Client: A tyrosine on one of the helices marks this site on the target, an N-acetyltransferase from Nocardiopsis gilva. The binder is an antibody Fv, with its heavy (HC) and light (LC) chains each numbered sequentially.

Target: MSGLVQSKIDGDGVLLRPWQAADRAAVRAGYADPDIQRWHCVSMTDDEAREWIDSWSDRWCKETGAGWAVVDVAGMGEVVGQISLCRLNLHEGLAEVSYWVLPAARGRGVASRALSSVTSWSFAELGLHRIEVCHSTMNPVSYGVARRAGFTAEGTKRGEIRHADGWHDMHIHARLDTDE

Starting Fv: VH: DVQLQESGPSLVKPSQTLSLTCSVTGDSITNDYWSWIRKFPGNRLEYMGFVYGDGNTYYNPSLKSRISITRDTSKNQYYLDLNSVTTEDTATYYCANQSFDYWGQGTLVTVSA VL: DIVLTQSPATLSVTPGNSVSLSCRASQSIDENLHWYQQKSHESPRLLIKYVDELESGIPSRFSGSGSGTDFTLSINSVETEDFGMYFCQQLLKEPFTFGGGTKLEIK

What am I judging edits by?

Consultant: Every structure and effect here comes from computer modelling of the interface, not from measurement.

Client: Take HC N31R. In CDR-H1, Asn31 lies against target Gly155 and hydrogen-bonds to Thr156.

Consultant: Predicted binding is much weaker, and no reliable pose emerges. The long, charged arginine may be a poor substitute for those short hydrogen bonds to the strand.

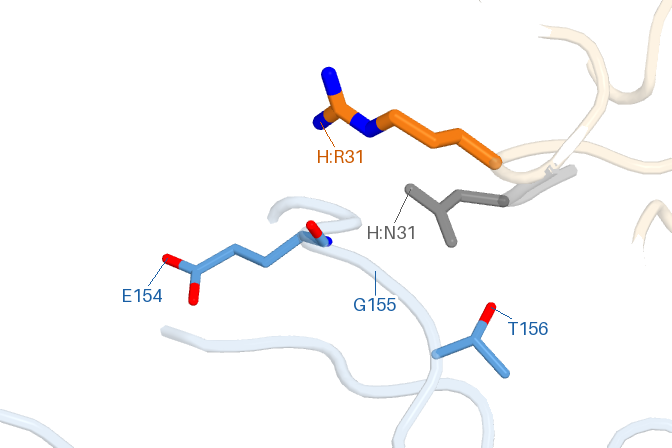
HC N31R beside target Glu154, Gly155 and Thr156, with the old side chain gray, the new orange and the target blue. Each close-up shows one of several predicted models, with close polar atoms joined by dashes; the text follows the consensus of the predictions, so the two can differ.

Client: And HC N31R/Y52F? Tyr52, in CDR-H2, touches target Thr137 and hydrogen-bonds to Thr156 and His171.

Consultant: This is a far poorer predicted binder than the start, with no settled pose. Phenylalanine lacks the bonding hydroxyl, but N31R alone does similar damage, so that cost stays unknown.

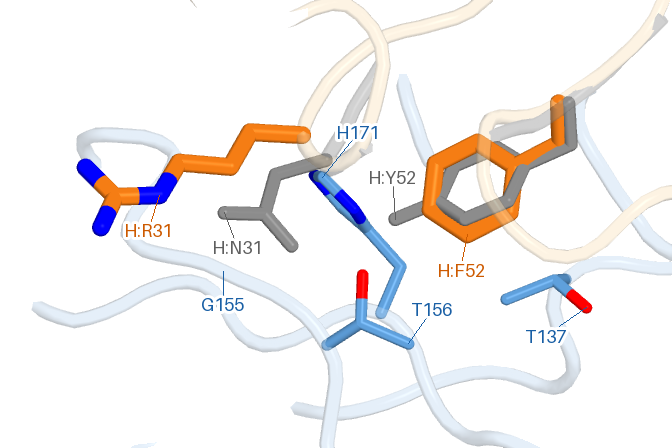
HC N31R/Y52F near target Thr137, Gly155, Thr156 and His171.

Client: What about HC N31R/Q98F? Gln98, in CDR-H3, rests on target Tyr143.

Consultant: Predicted binding is stronger, and this becomes the working design. Phe98 meets both Pro140 and Tyr143, while Arg31 lies along Glu154 and Gly155, its backbone bonded to Tyr143. Only Q98F separates this from the first design, so the likely cause is an aromatic ring nestling against the two target rings.

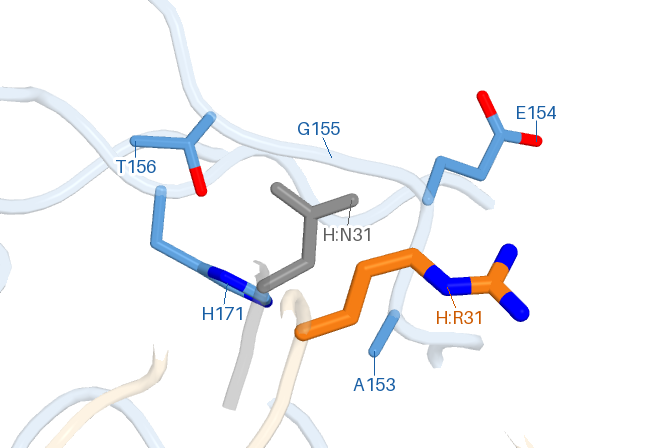
HC N31R, one edit of the pair, beside target Ala153 through Thr156 and His171.

Client: HC Phe50, in CDR-H2, also contacts target Pro140. What does F50D do?

Consultant: It is predicted to weaken binding sharply, leaving no dependable pose. Aspartate probably strips away nonpolar cover and puts a charge against a proline that cannot pair with it.

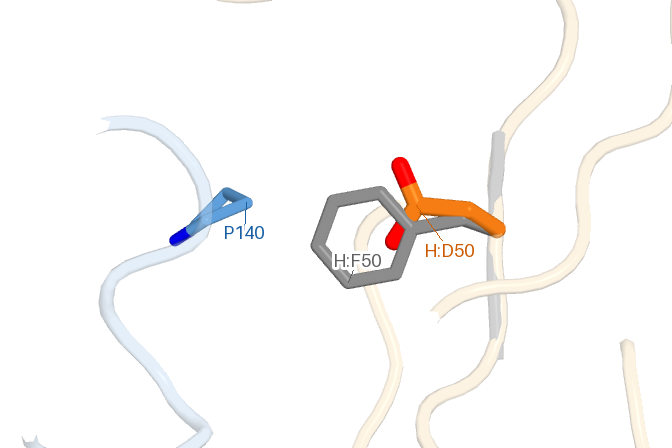
HC F50D next to target Pro140.

Client: Suppose HC F98I comes with LC Y50Q. Phe98 covers target Pro140 and Tyr143, and Tyr50, in CDR-L2, leans on Arg148.

Consultant: Predicted binding is far weaker, and the placement is uncertain. Two flat rings go at once, one suited to other rings and one to arginine's charged face, so either loss could be responsible.

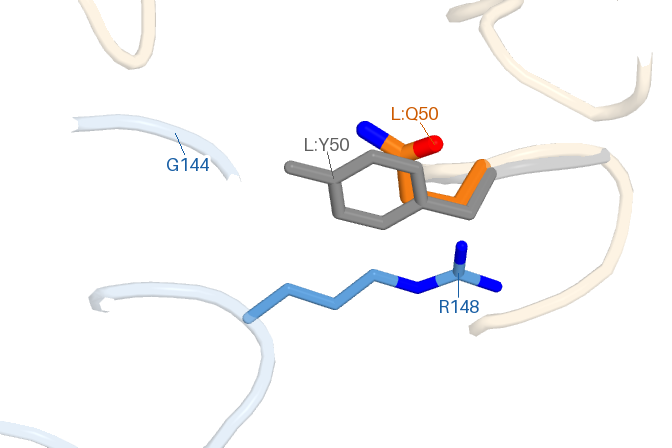
LC Y50Q, one edit of the pair, near target Gly144 and Arg148.

Client: How about HC R31L? Arg31 touches target Glu154 and Gly155, and its backbone bonds to Tyr143.

Consultant: That gives a better predicted binder and the new working design. Leu31 keeps those contacts and adds Ala153 and His171. A compact nonpolar side chain seems to fit this strand surface better than arginine, even with a glutamate nearby.

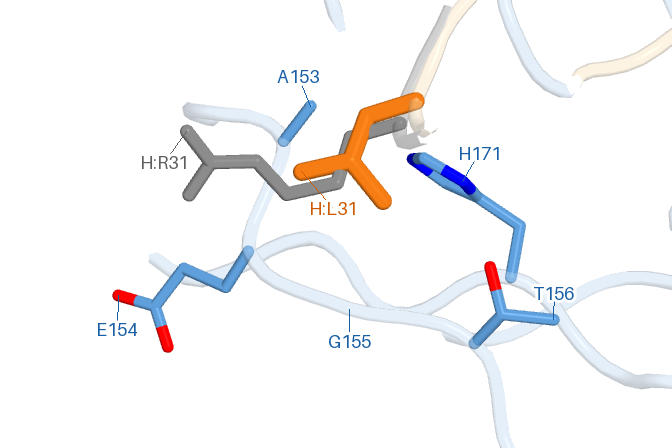
HC R31L against target Ala153 through Thr156 and His171.

Client: Consider LC E31G. In CDR-L1, Glu31 contacts target Gly107 and Arg108, bonds to the Gly109 backbone and makes a salt bridge with Arg148.

Consultant: Predicted binding is about the same, so Glu31 stays. Glycine merely grazes Arg108, and the contacts do not explain why losing so much costs so little.

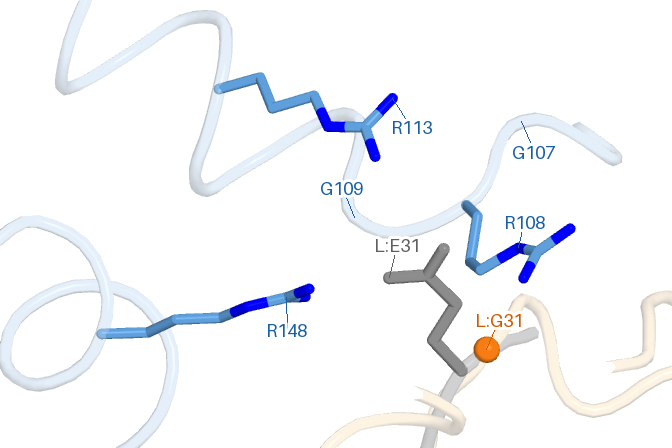
LC E31G near target Gly107 through Gly109, Arg113 and Arg148.

Client: What of HC Y52T/N56M? Tyr52 bonds to target Thr156 and His171, and its CDR-H2 neighbor Asn56 bonds to Thr137.

Consultant: The pair is predicted to weaken binding. The Fv docks differently, with Thr52 brushing target Arg28 and Met56 against Asp46. Losing both sets of hydrogen bonds may release the original site, though the edits cannot be separated.

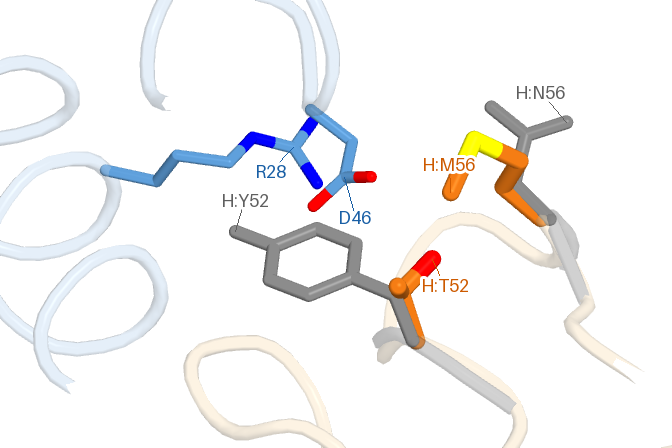
HC Y52T/N56M with target Arg28 and Asp46.

Client: And HC Y33I/F98Q? Tyr33, in CDR-H1, bonds to the backbone of target Thr137 and shares Pro140 and Tyr143 with Phe98.

Consultant: A much poorer predicted binder results, without a trustworthy pose. Restoring Gln98 undoes an earlier gain, and isoleucine cannot make the tyrosine's hydrogen bond. Both may contribute.

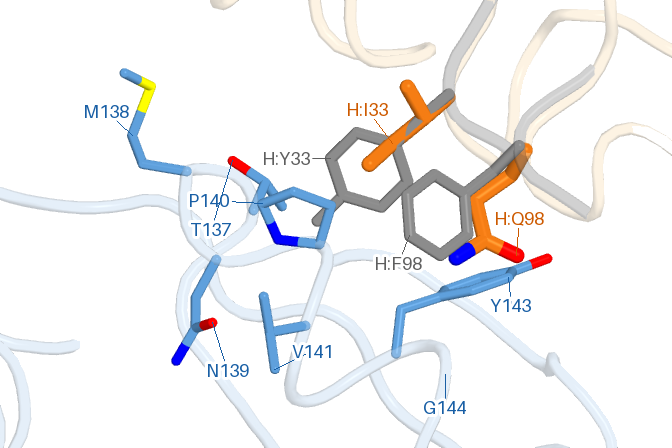
HC Y33I/F98Q around target Thr137 through Val141, Tyr143 and Gly144.

Client: HC Asp54, in CDR-H2, bonds to target Thr137 and sits close to the like-charged Asp169. What happens with D54E?

Consultant: Predicted binding is weaker. Glu54 touches Thr156 instead, the Thr137 bond disappears, and HC Leu31 loses His171. The charge is unchanged, so the extra length probably overshoots the hydrogen-bonding position.

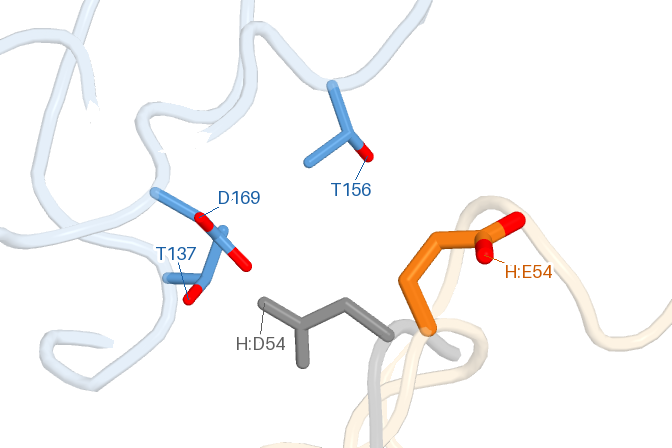
HC D54E among target Thr137, Thr156 and Asp169.

Client: Take HC Y33V/Y52T. Both tyrosines press on target Thr137, with Tyr33 extending to Pro140 and Tyr143, and Tyr52 to His171.

Consultant: This is predicted to weaken binding greatly, and no clear pose forms. Short, branched residues presumably cannot span the gaps the rings fill, though each one's share is unknown.

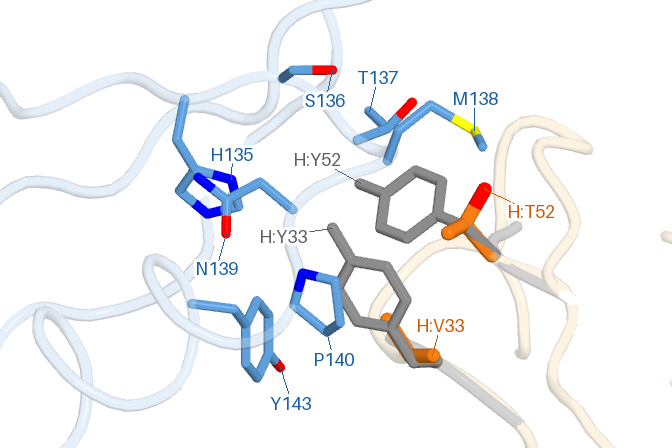
HC Y33V/Y52T near target His135 through Pro140 and Tyr143.

Client: What about HC Y52E alone, where tyrosine bonds to target Thr156 and His171?

Consultant: Predicted binding is much weaker, with no convincing pose. Glutamate can accept hydrogen bonds, but it lacks the ring and brings another negative charge near HC Asp54. Tyrosine's combination of reach, flat surface and neutral hydroxyl appears to matter.

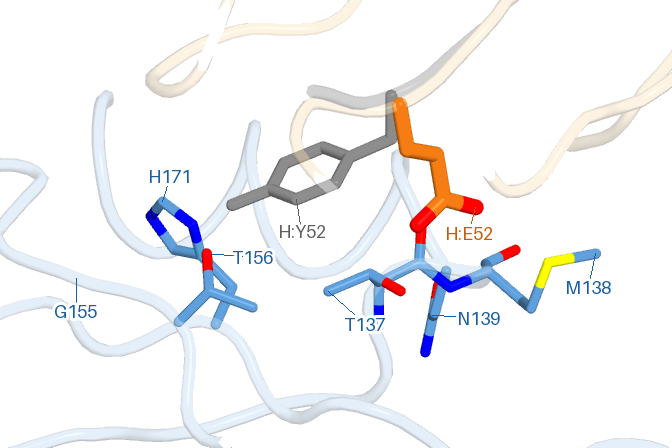
HC Y52E near target Thr137, Gly155, Thr156 and His171.

Client: And HC Y33S/T57Q? Tyr33 spans target Thr137, Pro140 and Tyr143, while Thr57, in CDR-H2, makes no lasting contact.

Consultant: It is a far poorer predicted binder, with its pose unresolved. I suspect serine, whose hydroxyl sits too near the backbone to replace tyrosine's, but T57Q could affect the loop.

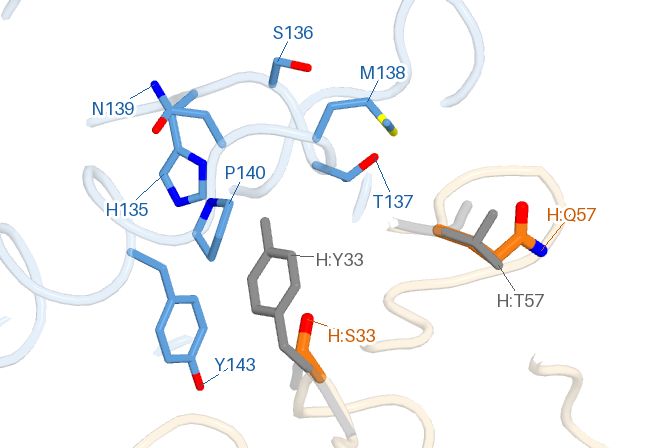
HC Y33S/T57Q near target His135 through Pro140 and Tyr143.

Client: Suppose HC D32P joins LC D30E. In CDR-H1, Asp32 skims target Tyr143, and in CDR-L1, Asp30 bonds to the Gly107 backbone.

Consultant: Predicted binding is far weaker, and no firm pose is found. Proline could distort the loop between HC Leu31 and Tyr33, but this pair alone cannot establish that.

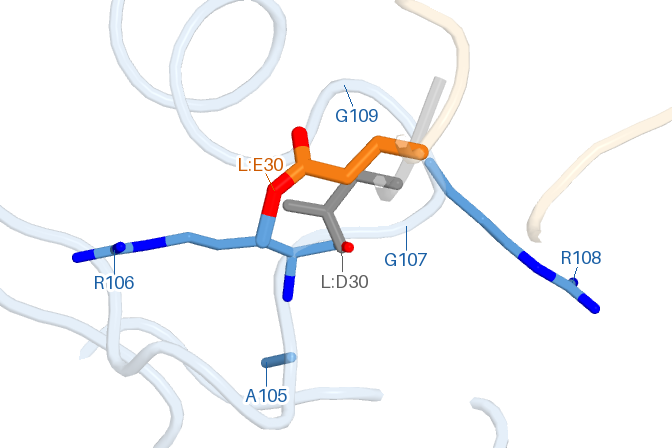
LC D30E, one edit of the pair, beside target Ala105 through Gly109.

Client: Then what does LC D30E do by itself, given Asp30's bond to target Gly107?

Consultant: Predicted binding is essentially unchanged, so Asp30 stays. Glu30 still touches Gly107 without the hydrogen bond, which therefore looks dispensable. That points to HC D32P as the trouble in the previous design.

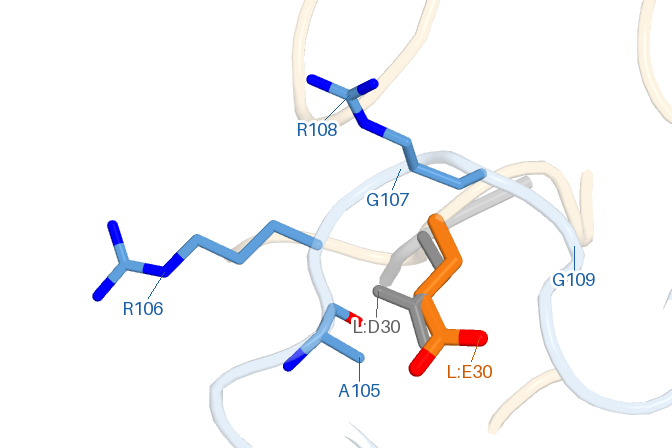
LC D30E beside target Ala105 through Gly109.

Client: How about HC L31P/D54E? Leu31 covers target Ala153 through Gly155 and His171, its backbone bonded to Tyr143, and Asp54 bonds to Thr137.

Consultant: Together they are predicted to weaken binding severely, with no reliable pose. D54E alone costs less, so proline likely adds harm by constraining the backbone and giving up leucine's reach.

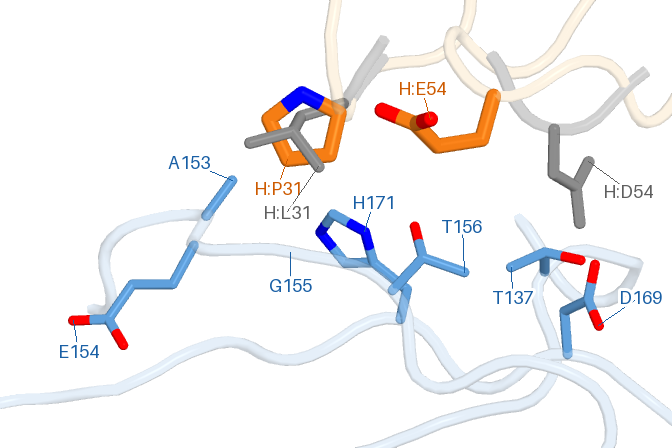
HC L31P/D54E near target Thr137, Ala153 through Thr156, Asp169 and His171.

Client: And LC I29V/E31D? Ile29, in CDR-L1, has no persistent target contact, while Glu31 meets target Gly107 through Gly109 and pairs with Arg148.

Consultant: Predicted binding is stronger, and both edits enter the working design. Val29 stays clear of the target, and Asp31 keeps the Arg108 contact, the Gly109 bond and the salt bridge. The shorter side chains might seat the loop better, but the contacts do not explain the gain, and neither edit can claim it alone.

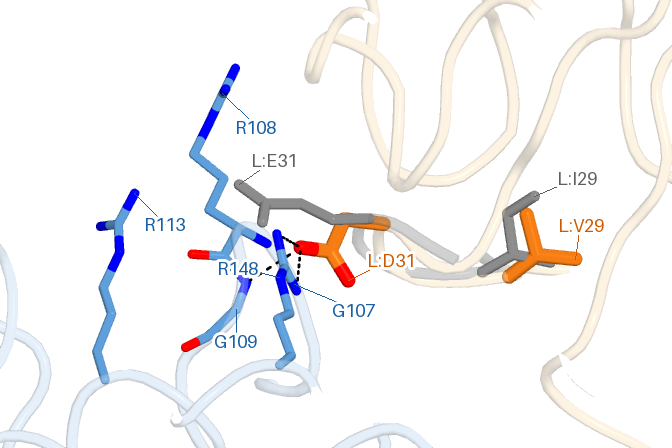
LC I29V/E31D near target Gly107 through Gly109, Arg113 and Arg148.

Client: Which design comes out best overall?

Consultant: That one, carrying HC N31L/Q98F and LC I29V/E31D. Its predicted binding is much stronger than the start's, and its interface is modelled with confidence.

Final Fv: VH: DVQLQESGPSLVKPSQTLSLTCSVTGDSITLDYWSWIRKFPGNRLEYMGFVYGDGNTYYNPSLKSRISITRDTSKNQYYLDLNSVTTEDTATYYCANFSFDYWGQGTLVTVSA VL: DIVLTQSPATLSVTPGNSVSLSCRASQSVDDNLHWYQQKSHESPRLLIKYVDELESGIPSRFSGSGSGTDFTLSINSVETEDFGMYFCQQLLKEPFTFGGGTKLEIK

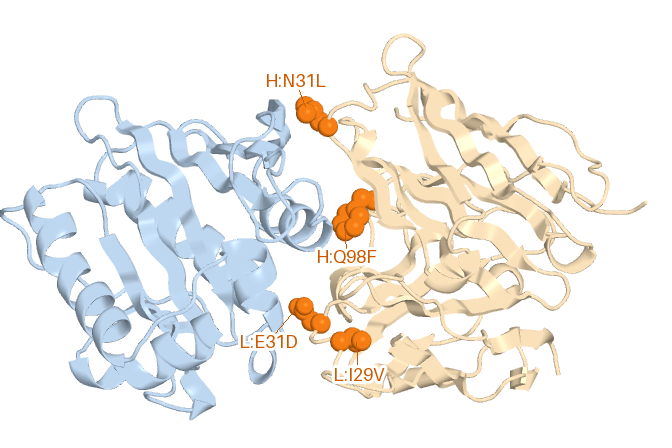
The whole final complex, target pale blue and binder pale orange, with side chains that differ from the start as orange spheres.

Client: So what does this target want from a binder?

Consultant: The predictions favor aromatic rings around target Pro140 and Tyr143, supplied by HC Tyr33, Phe50 and Phe98, although Tyr33 is only ever replaced alongside another edit. They favor tyrosine at HC 52 to reach Thr156 and His171, a short aspartate at HC 54 to bond with Thr137, and nonpolar leucine at HC 31 against the strand. HC Asn56 also bonds to Thr137.

The light chain looks more forgiving at positions 30 and 31. The favored arrangement has LC Val29 with Asp31, and target Arg148 is met by LC Asp31, Tyr50 and Glu53, though a salt bridge from position 31 seems optional.

The predictions argue against shrinking the heavy chain's rings, putting acids at HC 50 or 52, lengthening HC Asp54, and placing proline at HC 31 or 32.